Side-chain swaps in a nanobody against a DUF4440 protein

The starting design was a nanobody with this sequence: EVQLVESGGGLVQPGRSLTLSCAASGFTIRGHAMGWYRQAPGKQRELVAAILDDTTYYADSVKGRFTISRDNAKNSIYLQMNSLRPEDTALYYCAIFGRVGGYIPLLKGDGYWGQGTQVTVSS

Its target was a DUF4440 domain-containing protein from Sphingobacteriaceae: MEREILKLEEQIVAAILSSDVAVLDHVLHDQLVFVNHLGMTLSKKQDLAPHITGDLKITGLVASDLQLRVFGDTCVVLVTKDIRGSYLNQPFDSKLKFTRIWKSFDGNWKVIAASSVPVG

The two are predicted to dock like this:
Amino acid sequence: MEREILKLEEQIVAAILSSDVAVLDHVLHDQLVFVNHLGMTLSKKQDLAPHITGDLKITGLVASDLQLRVFGDTCVVLVTKDIRGSYLNQPFDSKLKFTRIWKSFDGNWKVIAASSVPVG
Amino acid sequence: EVQLVESGGGLVQPGRSLTLSCAASGFTIRGHAMGWYRQAPGKQRELVAAILDDTTYYADSVKGRFTISRDNAKNSIYLQMNSLRPEDTALYYCAIFGRVGGYIPLLKGDGYWGQGTQVTVSS
């Protein structure tokens, strides 16, 4: 179970680096709720949009301080990510702490909720 | 080339209103996170309001008084500032924010900022 979620989290990293929307679409639940650091609530469609349009390019993504909490068919993941890339060809870097909630649907794990905050 | 041009600033008395405009060119604003920062003399630039699609953010100091809006047809965003206070005196900047999924990072270097428009609130 923990190994399964660890592999899925690695697949998310790879998918973000390559803008693999098909993988991201598969692992994110259609009713995903994402609350960003400004308190804005975003849907799955809004979360995927920058990858689809090609406006976002991630060139570096390093995970650290990963923690998992398993509650039966639910898993809470905490992870810190150092992110570098560009948006509309303008560079950025950020260090964010993510909370992701995974739920199993008949053996298929999906992210049902997520949030992020900048860390410094 | 992406450009942002702010307008609508001025000198106003406390309690009055102003509308700031930001005209964008070189890209279509639909689907991008955009917003307003302000910088008072001797202070750091602070985020005032942001908009992404129908979702908005407001700093606590301006909630209930300021409204951000978007007009995709005019490729512009606006900041309606009501009940202005002397503390709102600042240079106001329009900005495009990056997006990493749901996170909105600050863009490095020059980013996409306008030149700013001055708002001065004094009696």

Every structure and outcome here reflects a computer model's view of the interface, not a laboratory measurement. Numbering is sequential along each chain and follows no antibody scheme.

Most contacts came from the binder's third binding loop, CDR3. Its Val100 lay against target Ile83 and Phe92, Tyr103 against target His37, Ser94, Leu96 and Pro118, and Leu107 against target Tyr87, Gln90 and Phe92. Binder Lys108 formed a salt bridge with target Asp93. CDR1 met the target's Tyr87 and Leu88 loop, while CDR2 covered target Leu38, Met40 and Leu42.

Each step made one or more swaps in the parent, meaning the best design so far.

1. The H32F/V100I/G101Y variant was predicted to be a far worse binder than the parent. Phenylalanine could not keep binder His32's hydrogen bond to target Tyr87, and the other swaps added bulk to CDR3. No reliable pose emerged, so the cause remained uncertain.

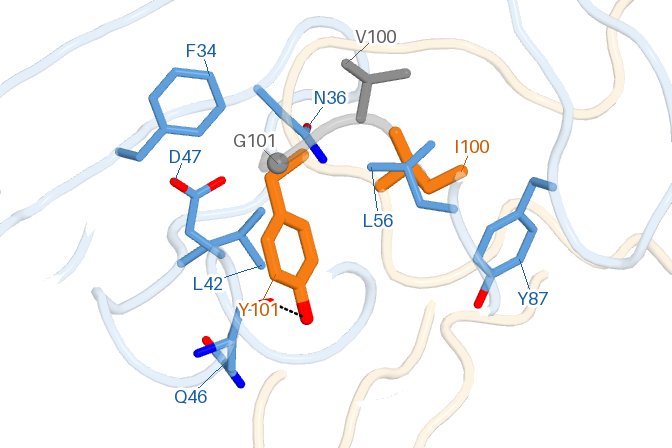
V100I/G101Y near target Leu42, Asp47 and Leu56, with old side chains gray, new ones orange and target residues blue. The close-ups each come from a single predicted structure, whose polar contacts are dashed; the text counts only contacts that most of the models share.

2. Per the model, L52M/V100W/Y103L lowered affinity sharply. Binder Leu52 had rested on target Leu42, Val100 on target Ile83 and Phe92, and Tyr103 on the patch around target Leu96. Tryptophan may have crowded its site, or leucine underfilled the tyrosine's, but the variant could not be placed confidently.

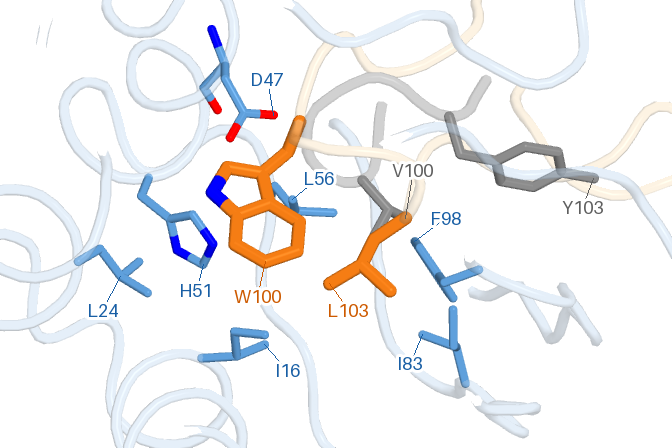
V100W/Y103L with target Ile16, Leu56, Ile83 and Phe98.

3. H32R/G102F/L106F marked a large regression in predicted binding. Binder Leu106 had no steady partner, whereas Gly102's backbone had hydrogen-bonded to target Asn36 and Asp47. Glycine permits close approaches and unusual backbone angles, which phenylalanine may have prevented, though no dependable pose confirmed this.

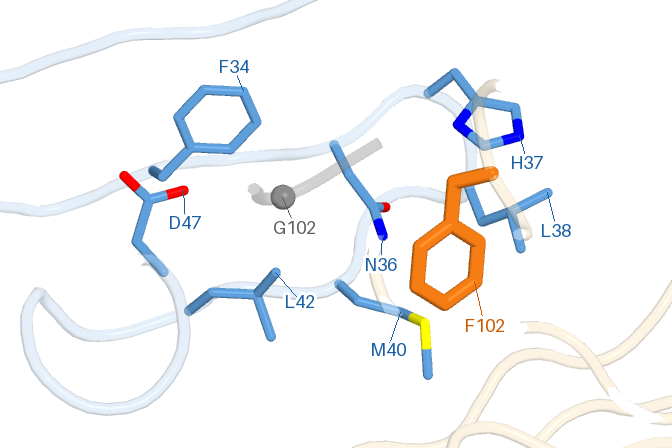
G102F laid onto the parent's pose, near target Phe34, Asn36 and Asp47.

4. With Y112F, modelled binding held about steady, and the parent was kept. Removing the hydroxyl cost a hydrogen bond to the backbone of target Leu88, but the ring still lay against target Leu88 and Gln90. That bond therefore seemed to contribute little.

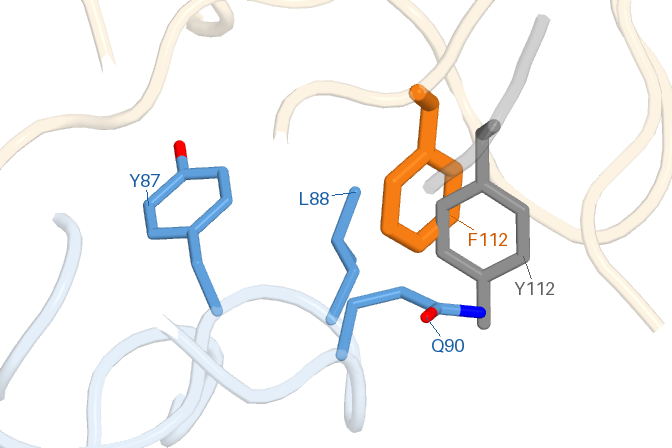
Y112F beside target Tyr87, Leu88 and Gln90.

5. Predicted affinity for the G98M variant stayed about the same. Binder Gly98 had only grazed target Tyr87, while methionine packed against both it and target Phe92. Binder Gly101 and Tyr103 gained backbone hydrogen bonds, but Tyr103 traded its packing on target His37, Leu96 and Pro118 for Asn36. Gains and losses may have cancelled, and the swap was dropped.

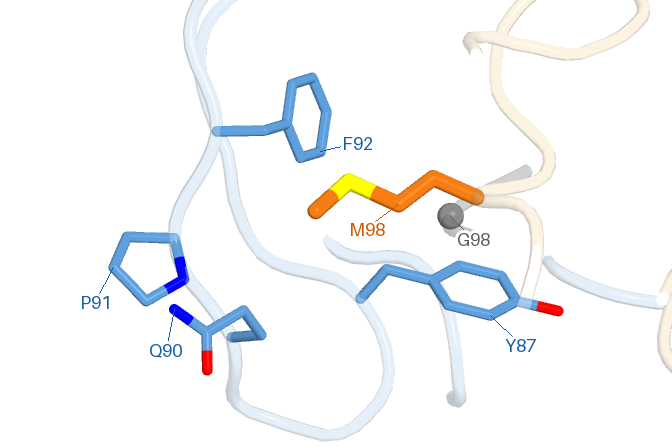
G98M beside target Tyr87 and Phe92.

6. Where F97Y/G102H/Y103F was made, computed affinity fell. The swaps added a hydroxyl to binder Phe97, which had brushed target Tyr87, removed one from Tyr103 and replaced the hydrogen-bonded Gly102. With no trustworthy pose, the contacts offered no explanation.

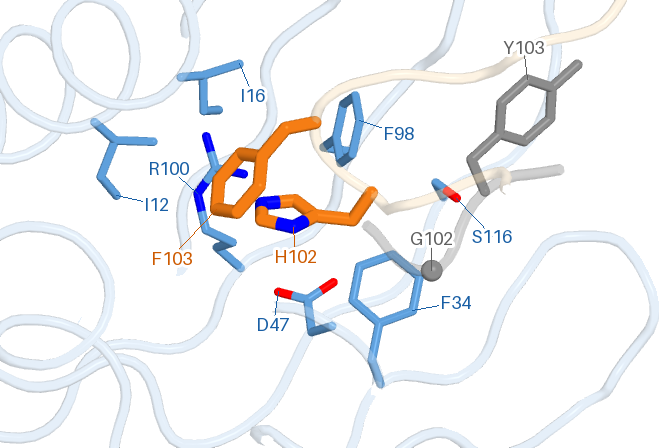
G102H/Y103F laid onto the parent's pose, near target Phe34, Asp47 and Phe98.

7. The G102Q variant was modelled as a worse binder than the parent. This swap isolated the glycine whose backbone had bonded to target Asn36 and Asp47. Glutamine's placement was uncertain, but the result suggested that even a flexible, polar side chain fitted poorly here.

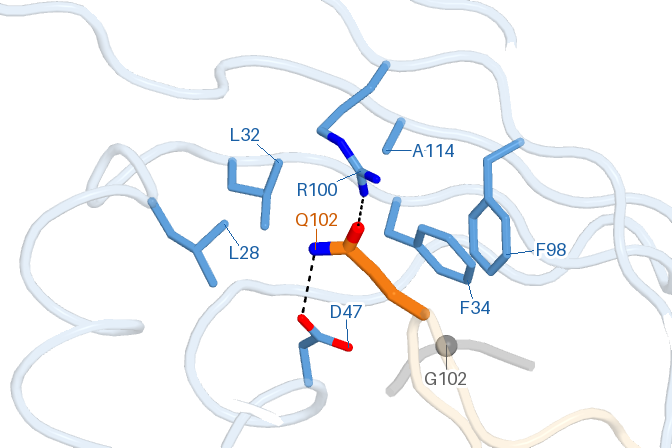
G102Q with target Phe34, Asp47 and Arg100.

8. Per the model, G101A/Y103R/L107I reduced affinity. Arginine put a charge where binder Tyr103 had met nonpolar target Leu96 and Pro118, and isoleucine reshaped a side chain that had rested on target Tyr87 and Phe92. No clear pose emerged, and no single swap could be blamed.

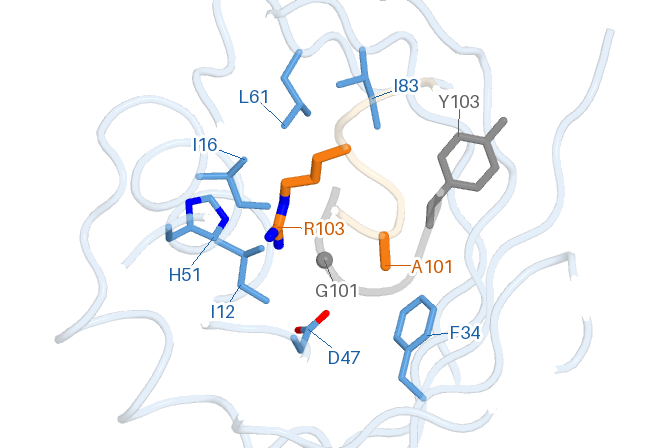
G101A/Y103R laid onto the parent's pose, near target Ile16, Phe34 and Asp47.

9. G101E marked an improvement in predicted binding and became the parent. Binder Gly101 had scarcely reached target Leu42 and Asp47. Glutamate packed against target Ile16, Lys81 and Phe98 and formed salt bridges with target Lys81 and Arg100, while binder Val100 gained contact with target Leu56. The site apparently suited both parts of glutamate: a short hydrocarbon stem for its nonpolar residues and a negative tip for its positive ones.

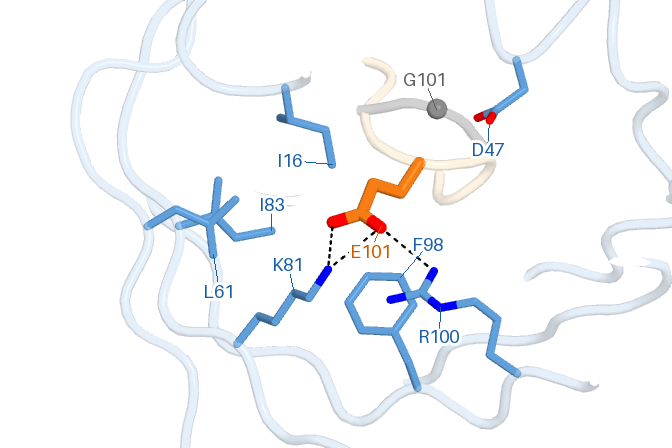
G101E among target Ile16, Lys81, Phe98 and Arg100.

10. With T55S/E101R/G102R, predicted binding weakened greatly. Serine trimmed binder Thr55, which had touched target Met40, and arginines replaced both the salt-bridging glutamate and its neighboring glycine. Repulsion and crowding were plausible, although the pose was unresolved.

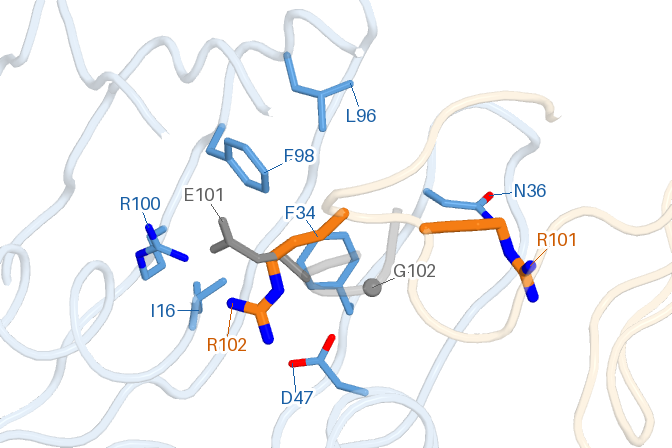
E101R/G102R laid onto the parent's pose, near target Asp47, Phe98 and Arg100.

11. Predicted affinity for the G98S/E101R/D110S variant went down. Binder Ser98 met target Tyr87, and Ser110 brushed target Gln90. Binder Arg101 still packed against target Ile16 and Phe98 and found a salt bridge with target Asp47, but it lost glutamate's bridges and sat near positive target Arg100. Charge reversal was the likeliest cause, though it was not tested alone.

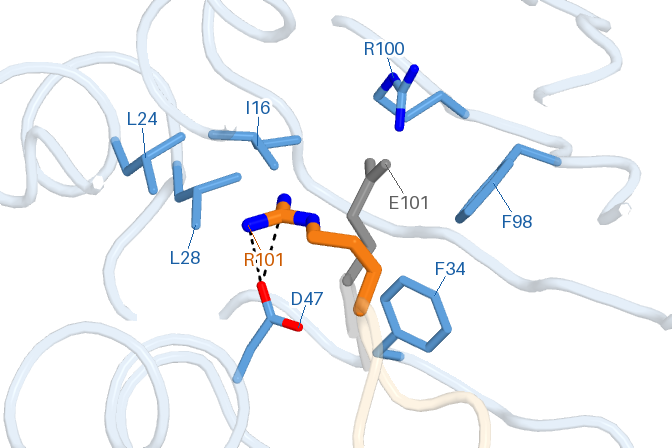
E101R among target Ile16, Asp47, Phe98 and Arg100.

12. Where G102M was made, expected affinity dropped steeply. The parent's Gly102 had hydrogen-bonded through its backbone to target Asp47, and the variant had no convincing pose. Since nonpolar methionine and polar glutamine both fared poorly, size or backbone shape seemed to matter more than polarity.

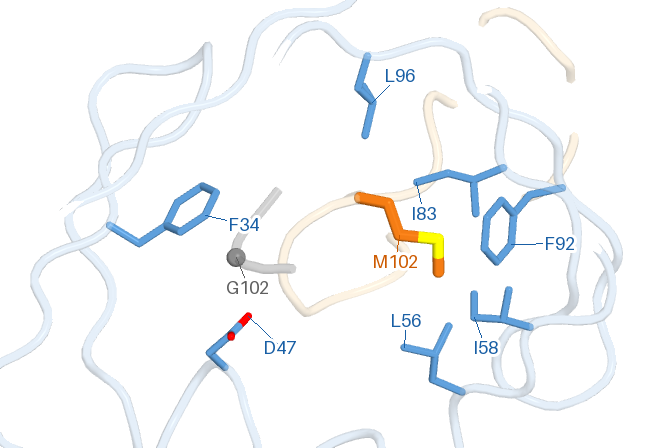
G102M laid onto the parent's pose, near target Phe34, Asp47 and Ile83.

13. The G98E/R99S/Y103I variant was predicted to bind far worse than the parent. Binder Arg99 had bonded to the backbone of target Gln46 and touched target Pro50. The swaps shortened that side chain, removed binder Tyr103's ring and added a charge near target Tyr87. Without a reliable pose, the cause stayed open.

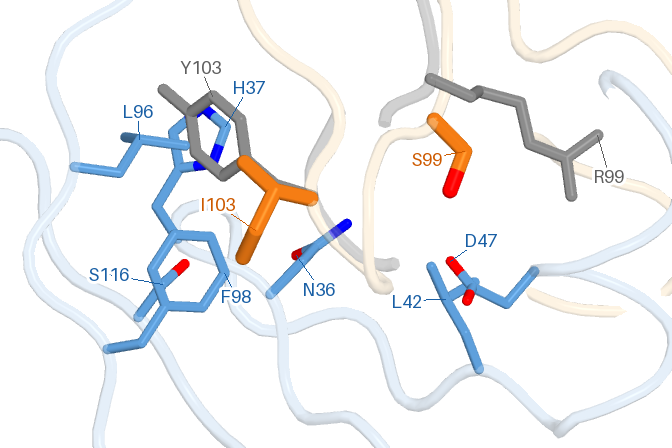
R99S/Y103I with target His37, Asp47 and Leu96.

14. Per the model, I104N lowered affinity. Binder Ile104 had packed against target Met40, whereas asparagine hydrogen-bonded to target Asn36. Binder Gly109 also gained a backbone bond to target Gln90. The new polar contacts apparently did not repay the lost hydrophobic packing, perhaps because polar groups must give up water to pair.

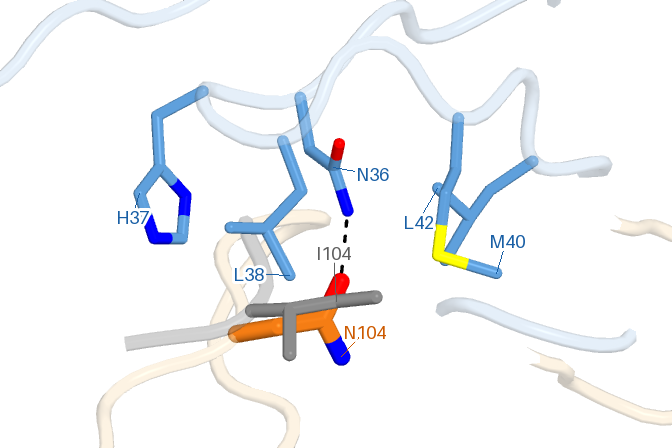
I104N beside target Asn36 and Met40.

15. Y57W/I96W/E101P brought a large regression in modelled binding. Tryptophans enlarged binder Tyr57, which had covered target Leu38 and Met40, and Ile96, which had met target Leu88. Proline removed glutamate's charge and restricted the backbone. Any of these could have mattered, as the new contacts were uncertain.

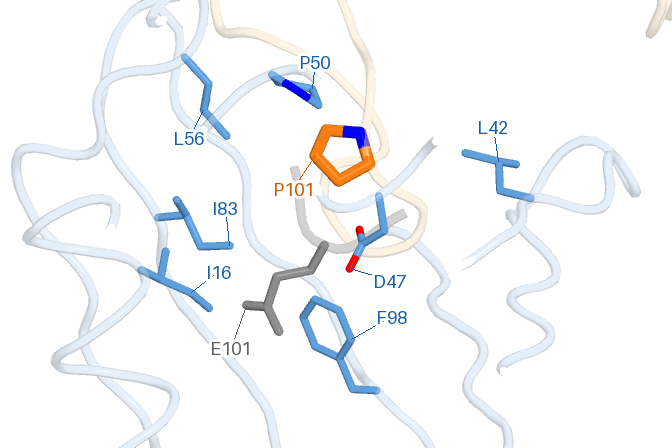
E101P laid onto the parent's pose, near target Ile16, Ile83 and Phe98.

16. With G102F alone, computed binding weakened greatly. The ring reached target Phe34 and Ala114, but the backbone bond to target Asp47 disappeared. Binder Tyr57 and Ile104 lost contact with target Met40, and binder Lys108 lost its bridge to target Asp93. Making room for the ring seemingly disturbed the wider interface.

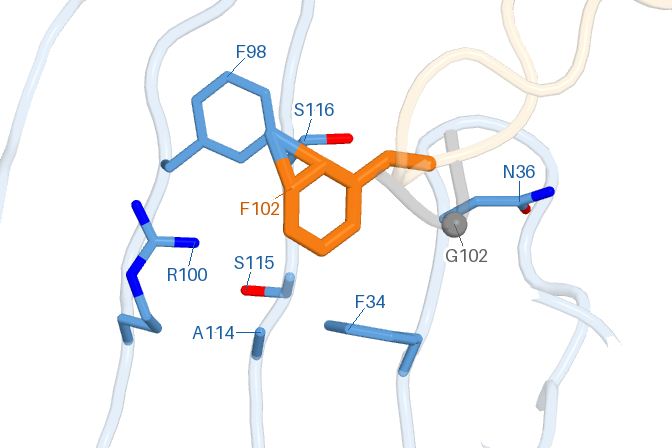
G102F among target Phe34, Phe98 and Ala114.

17. Predicted affinity for the H32K/R99L/I104F variant went up, and it became the parent. Binder Lys32 exchanged histidine's hydrogen bond to target Tyr87 for a salt bridge with target Asp55. Binder Leu99 gave up arginine's bond to target Gln46 but lay against target Pro50 and Tyr87. Binder Phe104 kept target Met40 and extended to His37 and Leu38. Charge pairing and broader hydrophobic coverage may both have helped, but none of these swaps was isolated.

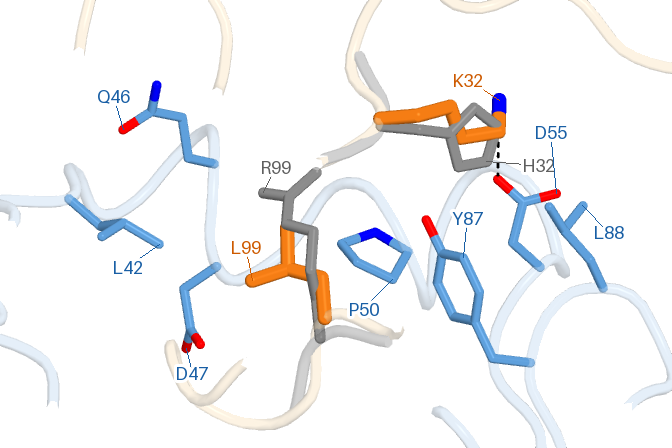
H32K/R99L with target Pro50, Asp55, Tyr87 and Leu88.

The best design overall carried H32K/R99L/G101E/I104F. It was predicted to bind far better than the start, with moderate confidence in its modelled interface. Its sequence was: EVQLVESGGGLVQPGRSLTLSCAASGFTIRGKAMGWYRQAPGKQRELVAAILDDTTYYADSVKGRFTISRDNAKNSIYLQMNSLRPEDTALYYCAIFGLVEGYFPLLKGDGYWGQGTQVTVSS

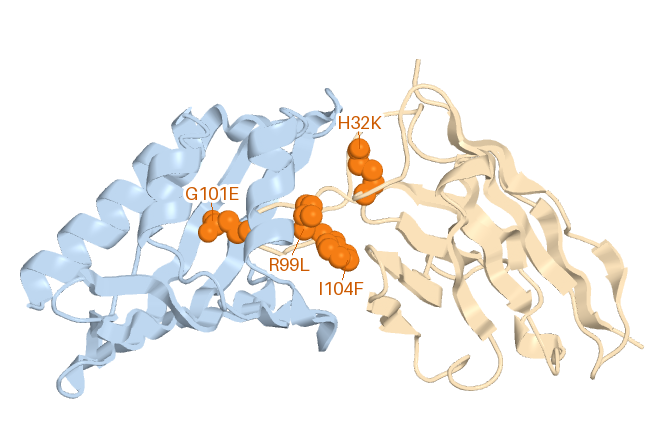
The final complex, with the target pale blue, the binder pale orange and the side chains changed by H32K/R99L/G101E/I104F as orange spheres.

Against this target, the predictions favored an interface carried mainly by CDR3. The clearest preferences in the binder were glutamate at 101, facing target Lys81 in a partly nonpolar site, glycine at 102, and a hydrophobic side chain at 104 over target Met40. Lys32, Leu99 and Phe104 were favored as a group. Binder Val100, Tyr103 and Leu107 supplied further packing but were never varied alone, while position 112 accepted tyrosine or phenylalanine. The predictions disfavored long or bulky side chains at binder position 102, polar asparagine at 104 and, less certainly, positive charge at 101, even when these made new contacts.